# Exploring a nanobody interface with a Leptospira PF09345 domain protein

The target is a PF09345 domain protein from Leptospira.

Target sequence: MSLNNQIFSEDQLQLEVVDGDEILIRWLGKSVQRNPSQFIIPTLSDVMKRGSNQHKAVIWDFRELEYMNSSTITPVIKTLEMIKKGNGKVKLIYNKTKKWQDLSFSALRIFETKDGRIQVIGQ

Starting nanobody, numbered sequentially along the chain: QVQLVESGGGLVQPGGSLRLSCAASGFTFSQFFMNWVRQPPGKGLEWVSGISGSGITTTYADSVEGRFTIIRDNDKKMVYLQMTSLKTEDTAVYYCARSVRINRNGGAKHEGQGTQVTVSS

All structures and effects on binding described here are computed predictions, not measurements.

## The CDR3 loop and the target's I7 strand

The first mutant is I102S+R104W. In the parent nanobody, I102 forms a backbone hydrogen bond with target I7, while R104 makes a salt bridge to target D19 and lies near the like-charged target R50. The pair is predicted to be very harmful, and the parent stays. No reliable binding pose emerges, so the cause could lie with either replacement.

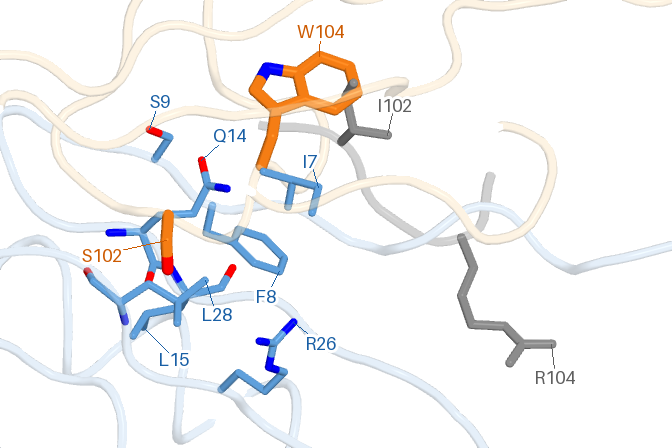
I102S+R104W laid onto the parent's pose near target I7, F8 and S9, with old side chains in gray, new ones in orange and target residues in blue. The close-ups each come from a single predicted structure, whose polar contacts are dashed; the text follows the consensus of the predictions, so the two can differ.

## Around target Q12, L28 and R50

F33W+R101Y alters F33, which packs against target Q12, Q14, L28 and G29 and bonds to the backbone of D11. It also removes R101, which touches target S9 and F39 and forms a salt bridge with E10. The result is computed to be highly unfavorable, and the nanobody can no longer be placed with confidence. Tryptophan may be too bulky here, or the lost arginine may matter.

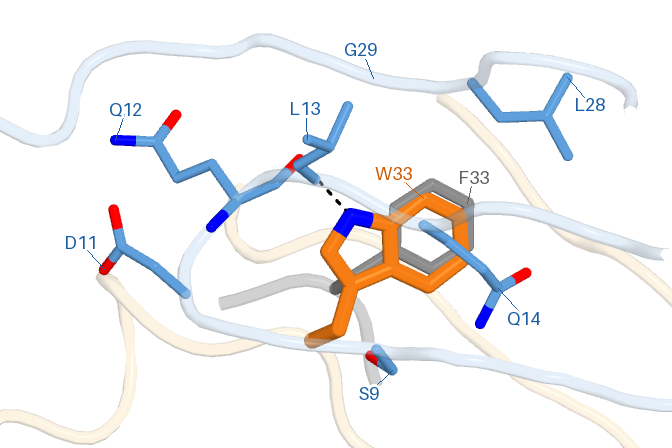
F33W among target D11, Q12, Q14, L28 and G29.

In G53S+R104E, a glycine with no steady target contact gains a side chain, and the arginine near target D19 and R50 reverses its charge. This is predicted to be very helpful, and the mutant becomes the parent. S53 rests against target Q12 and hydrogen bonds to it, while E104 forms a salt bridge with target R50. Either the added polar contact or the switch from repulsion to attraction could explain the gain.

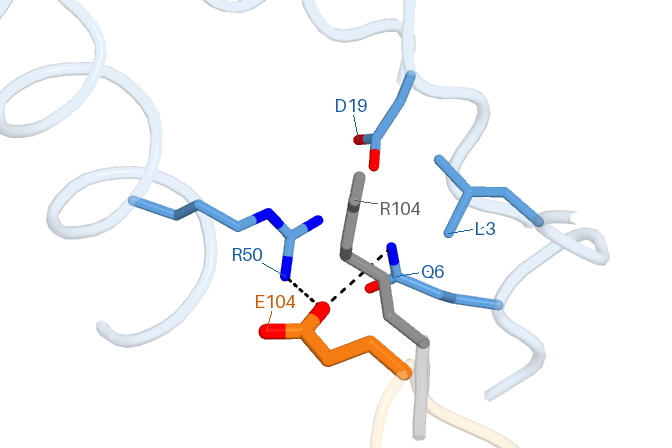
R104E beside target Q6, D19 and R50.

## The strand pairing and the patch near target E66

Next comes T57Q+V100T. T57 lies against target L28 and hydrogen bonds to E66; V100 touches target I7 and pairs with the backbone of S9. Together the replacements are computed to be strongly unfavorable, leaving no trustworthy pose. Glutamine may be too long to reproduce threonine's contacts, and a hydroxyl at position 100 may sit poorly against the nonpolar target I7.

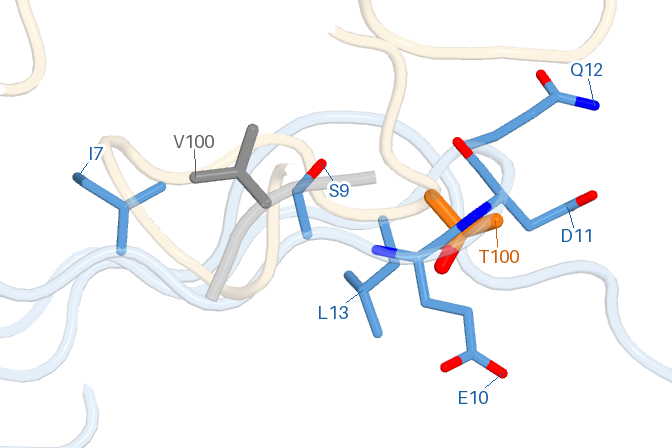
V100T laid onto the parent's pose near target I7 and S9.

I102D changes only the isoleucine whose backbone bonds to target I7. It is predicted to be very harmful, and no convincing complex forms. Although the parent's contact runs through the backbone, the side chain appears to matter. Isoleucine favors an extended strand much more than aspartate or the serine tried earlier, so it may hold the loop in shape for pairing.

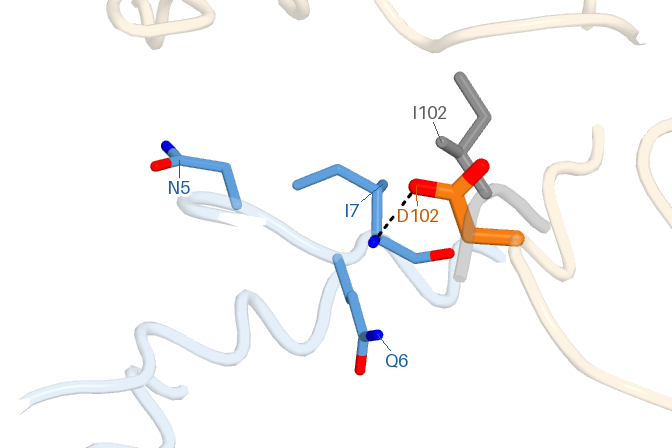
I102D next to target N5, Q6 and I7.

T57K puts a long, positive side chain in place of the threonine that meets target L28 and E66. The computed effect is strongly unfavorable. K57 keeps the contact with target L28 and gains a salt bridge to E64, but comes close to the target's positive R26. The hydrogen bonds to target E66 from binder positions 52, 54 and 57 all disappear, and the new salt bridge probably cannot make up for that loss and the repulsion.

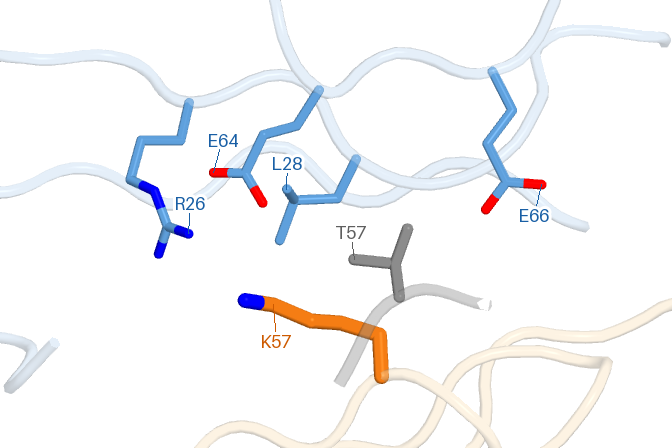
T57K among target R26, L28, E64 and E66.

## Along target F8 to D11 and out to R50

S99Y+R101I+E104R changes three CDR3 residues. In the current parent, S99 grazes target S9, R101 lies against target F8, and E104 pairs with target R50. The combination is predicted to be harmful and is dropped. Y99 leans on target E10, I101 still meets F8, and R104 regains D19 while resting against R50. Binder N35 gains a hydrogen bond to target S9, and binder W47 loses touch with target N5. These mixed shifts point to no single cause.

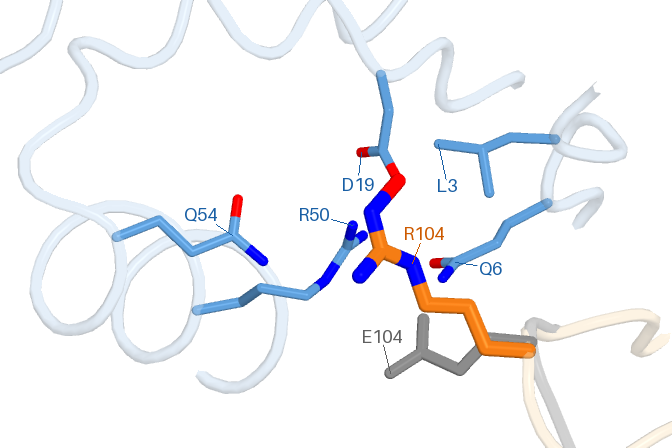
E104R near target D19, R50 and Q54.

F32R replaces an aromatic ring that rests on target D11. It is computed to be favorable and is carried forward. R32 packs against the same aspartate. A positive side chain plausibly suits this acidic neighbor better than phenylalanine does, although the model shows no salt bridge.

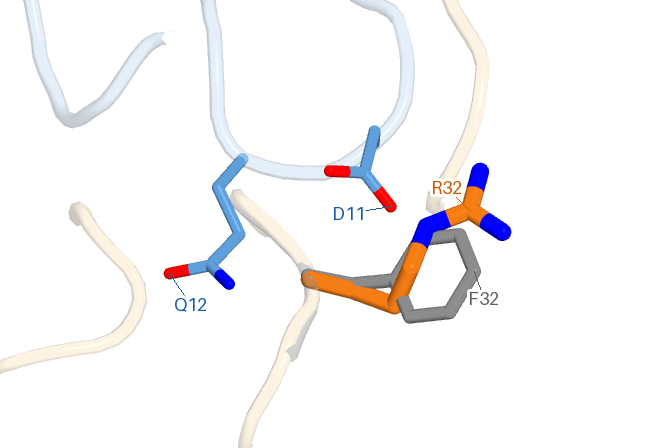
F32R beside target D11 and Q12.

V100I+N103T+E104R acts on the valine touching target I7 and S9, the asparagine lying on target Q6 and F8, and the glutamate paired with target R50. Predicted to be helpful, this mutant takes over as the parent. I100 keeps the contact with target I7 and the backbone bond to S9, T103 only brushes Q6, and R104 bridges to D19 while lying against R50.

The contacts do not clearly explain the gain, though isoleucine may fit target I7 better. E104R has now appeared in both a loss and a gain, so the earlier success of G53S+R104E does not show that position 104 needs an acid.

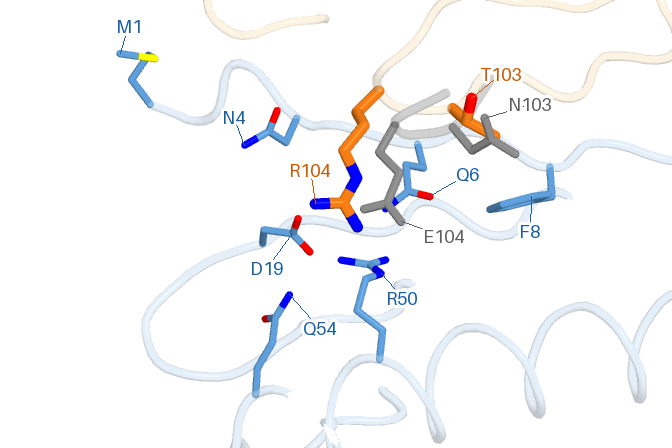
N103T and E104R near target Q6, F8, D19 and R50.

I56R+S99Y+R104P replaces an isoleucine that just reaches target E66, a serine now hydrogen bonded to target E10, and the arginine bridging to target D19. The set is computed to be unfavorable. R56 gains a salt bridge to target E66, but Y99 merely packs against E10, and P104 touches Q6 in place of D19 and R50. The lost polar contacts may outweigh the new one, and proline may also constrain the loop.

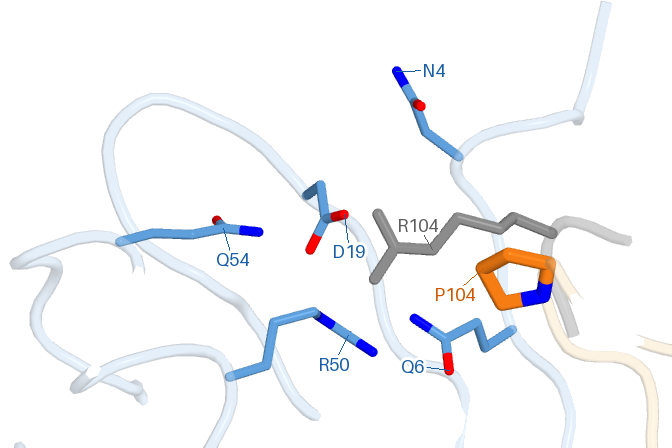
R104P near target Q6, D19 and R50.

## The loops around target D11, Q12 and E66

R32K+F33S+R98N involves R32 on target D11, F33 on the target patch from Q12 and Q14 to L28 and G29, and R98, which only skims target S9. It is predicted to be very harmful, with no dependable pose. Losing the broad contact of the F33 ring is a likely cause, though this mutant does not isolate it.

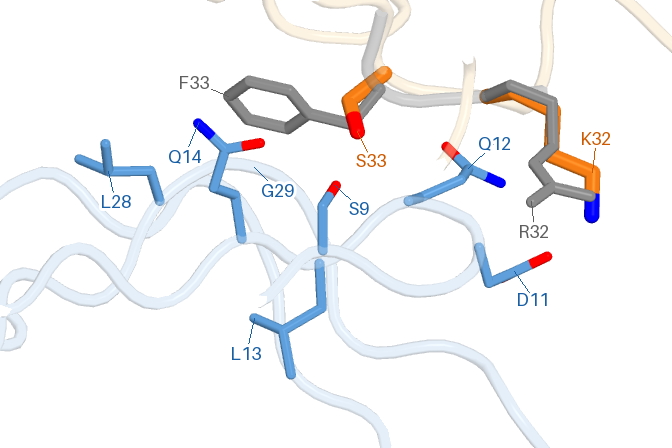
R32K and F33S laid onto the parent's pose near target D11, Q12, Q14 and L28.

Q31L+S99Y exchanges the glutamine resting on target Q12 and the serine bonded to target E10. This pair is computed to be highly unfavorable. L31 still touches target Q12, and Y99 again lies on E10 without a hydrogen bond. Every mutant containing S99Y has fallen behind its parent, which suggests that a small polar residue fits better, but leucine could share the blame here.

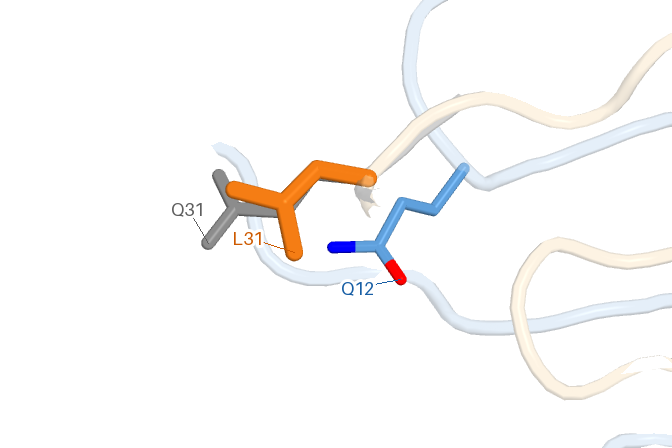
Q31L beside target Q12.

S52G+I100V+R101I removes the hydroxyl that bonds to target E66, shortens the side chain on target I7, and replaces the arginine on target F8. The predicted effect is very harmful. G52 has no steady target contact, while V100 and I101 keep their predecessors' partners and binder N35 gains a hydrogen bond to target S9. The missing bond to target E66 is the most visible loss, although the other replacements may contribute.

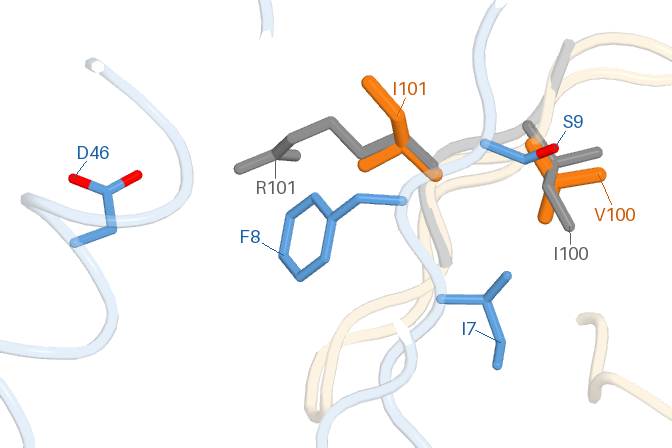
I100V and R101I along target I7, F8 and S9.

Q31E places a negative charge on the residue that lies against target Q12. It is predicted to be harmless, with no clear benefit, so the parent keeps Q31. E31 makes the same contact, probably because glutamate and glutamine are so alike in shape.

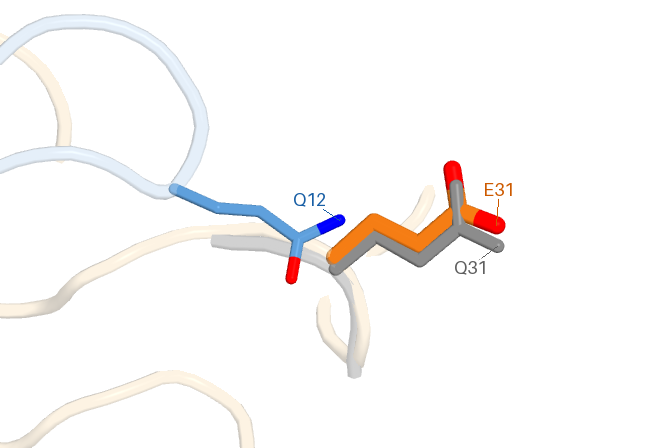
Q31E beside target Q12.

In S52D+S53D+R98Y, the serines hydrogen bonded to target E66 and Q12 become aspartates, and the arginine at the fringe of target S9 becomes tyrosine. The mutant is computed to be strongly unfavorable, and its binding pose is uncertain. An acid at position 52 would be expected to repel target E66, which is one plausible explanation.

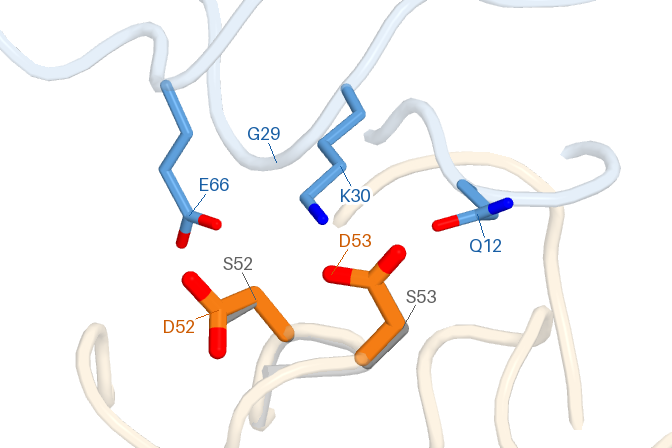
S52D and S53D laid onto the parent's pose near target Q12, K30 and E66.

F33L swaps the ring that spans target Q12, Q14, L28 and G29 for a smaller nonpolar side chain. This single replacement is predicted to be very harmful. L33 keeps the backbone bond to target D11 and still touches Q12 and Q14, but no longer reaches L28 or G29. Binder N35 gains a bond to target S9, yet binder W47, S54 and T57 lose contacts with target E16, E66 and L28, respectively. The ring seems to help seat the surrounding interface.

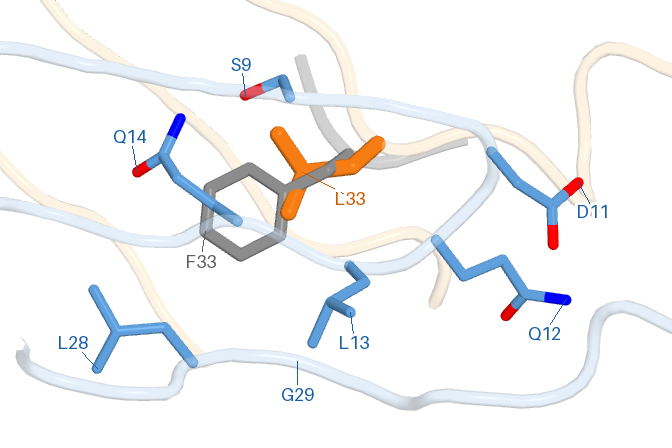
F33L among target Q12, Q14, L28 and G29.

F33L+S99L+I100L puts leucine in place of that same ring, the serine bonded to target E10, and the isoleucine that meets target I7 and S9. The trio is computed to be highly unfavorable and yields no credible complex. F33L is very costly even alone, so the parts played by the other leucines remain unclear.

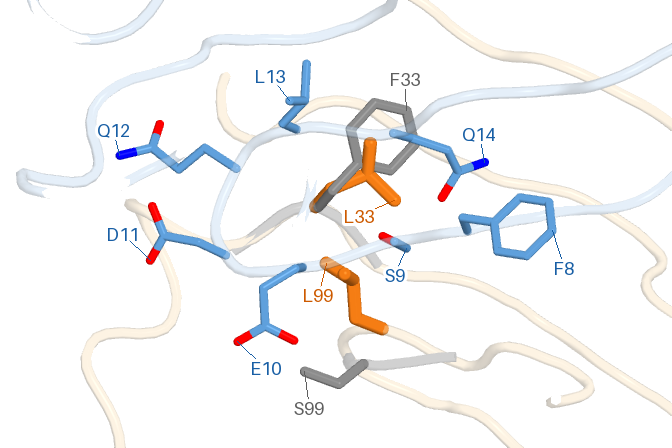
F33L and S99L laid onto the parent's pose near target S9, E10, D11 and Q12.

## What this target wants from a binder

The best design carries F32R+G53S+V100I+N103T, with position 104 back at its starting arginine. Its interface is modelled with confidence, and it is predicted to bind far better than the start.

Final sequence: QVQLVESGGGLVQPGGSLRLSCAASGFTFSQRFMNWVRQPPGKGLEWVSGISSSGITTTYADSVEGRFTIIRDNDKKMVYLQMTSLKTEDTAVYYCARSIRITRNGGAKHEGQGTQVTVSS

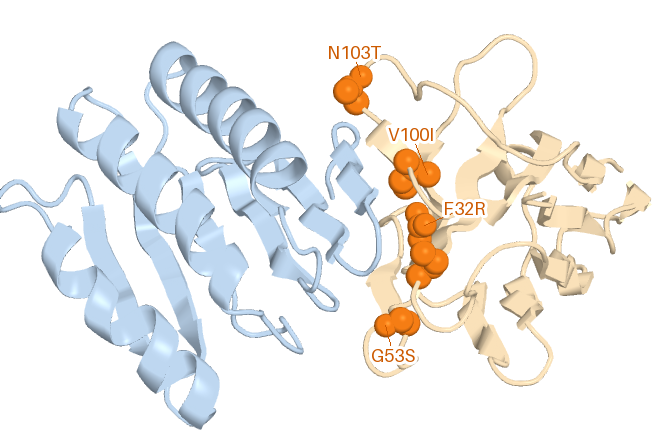
The final complex, with the target in pale blue, the binder in pale orange and side chains that differ from the start as orange spheres.

The predictions favor phenylalanine at binder position 33, covering target Q12, Q14, L28 and G29. They also favor a CDR3 that pairs with the backbone of target I7 and S9, using nonpolar, beta-branched residues such as isoleucine at positions 100 and 102.

Around this core, the favored design uses small hydroxyl side chains: S52, S54 and T57 for target E66, S53 for target Q12, and S99 for target E10. Arginine is preferred to phenylalanine at position 32, beside target D11. Position 31 accepts glutamine or glutamate. The best charge at position 104 is unsettled, since arginine can pair with target D19 and glutamate with target R50.

The clearest replacements to avoid are F33L, I102D and T57K, each predicted to be very harmful alone. Tyrosine at 99 and the loss of S52 or R101 also look unfavorable, though they appear only in combinations. A new salt bridge is no guarantee of better predicted binding when existing hydrogen bonds are lost along the way.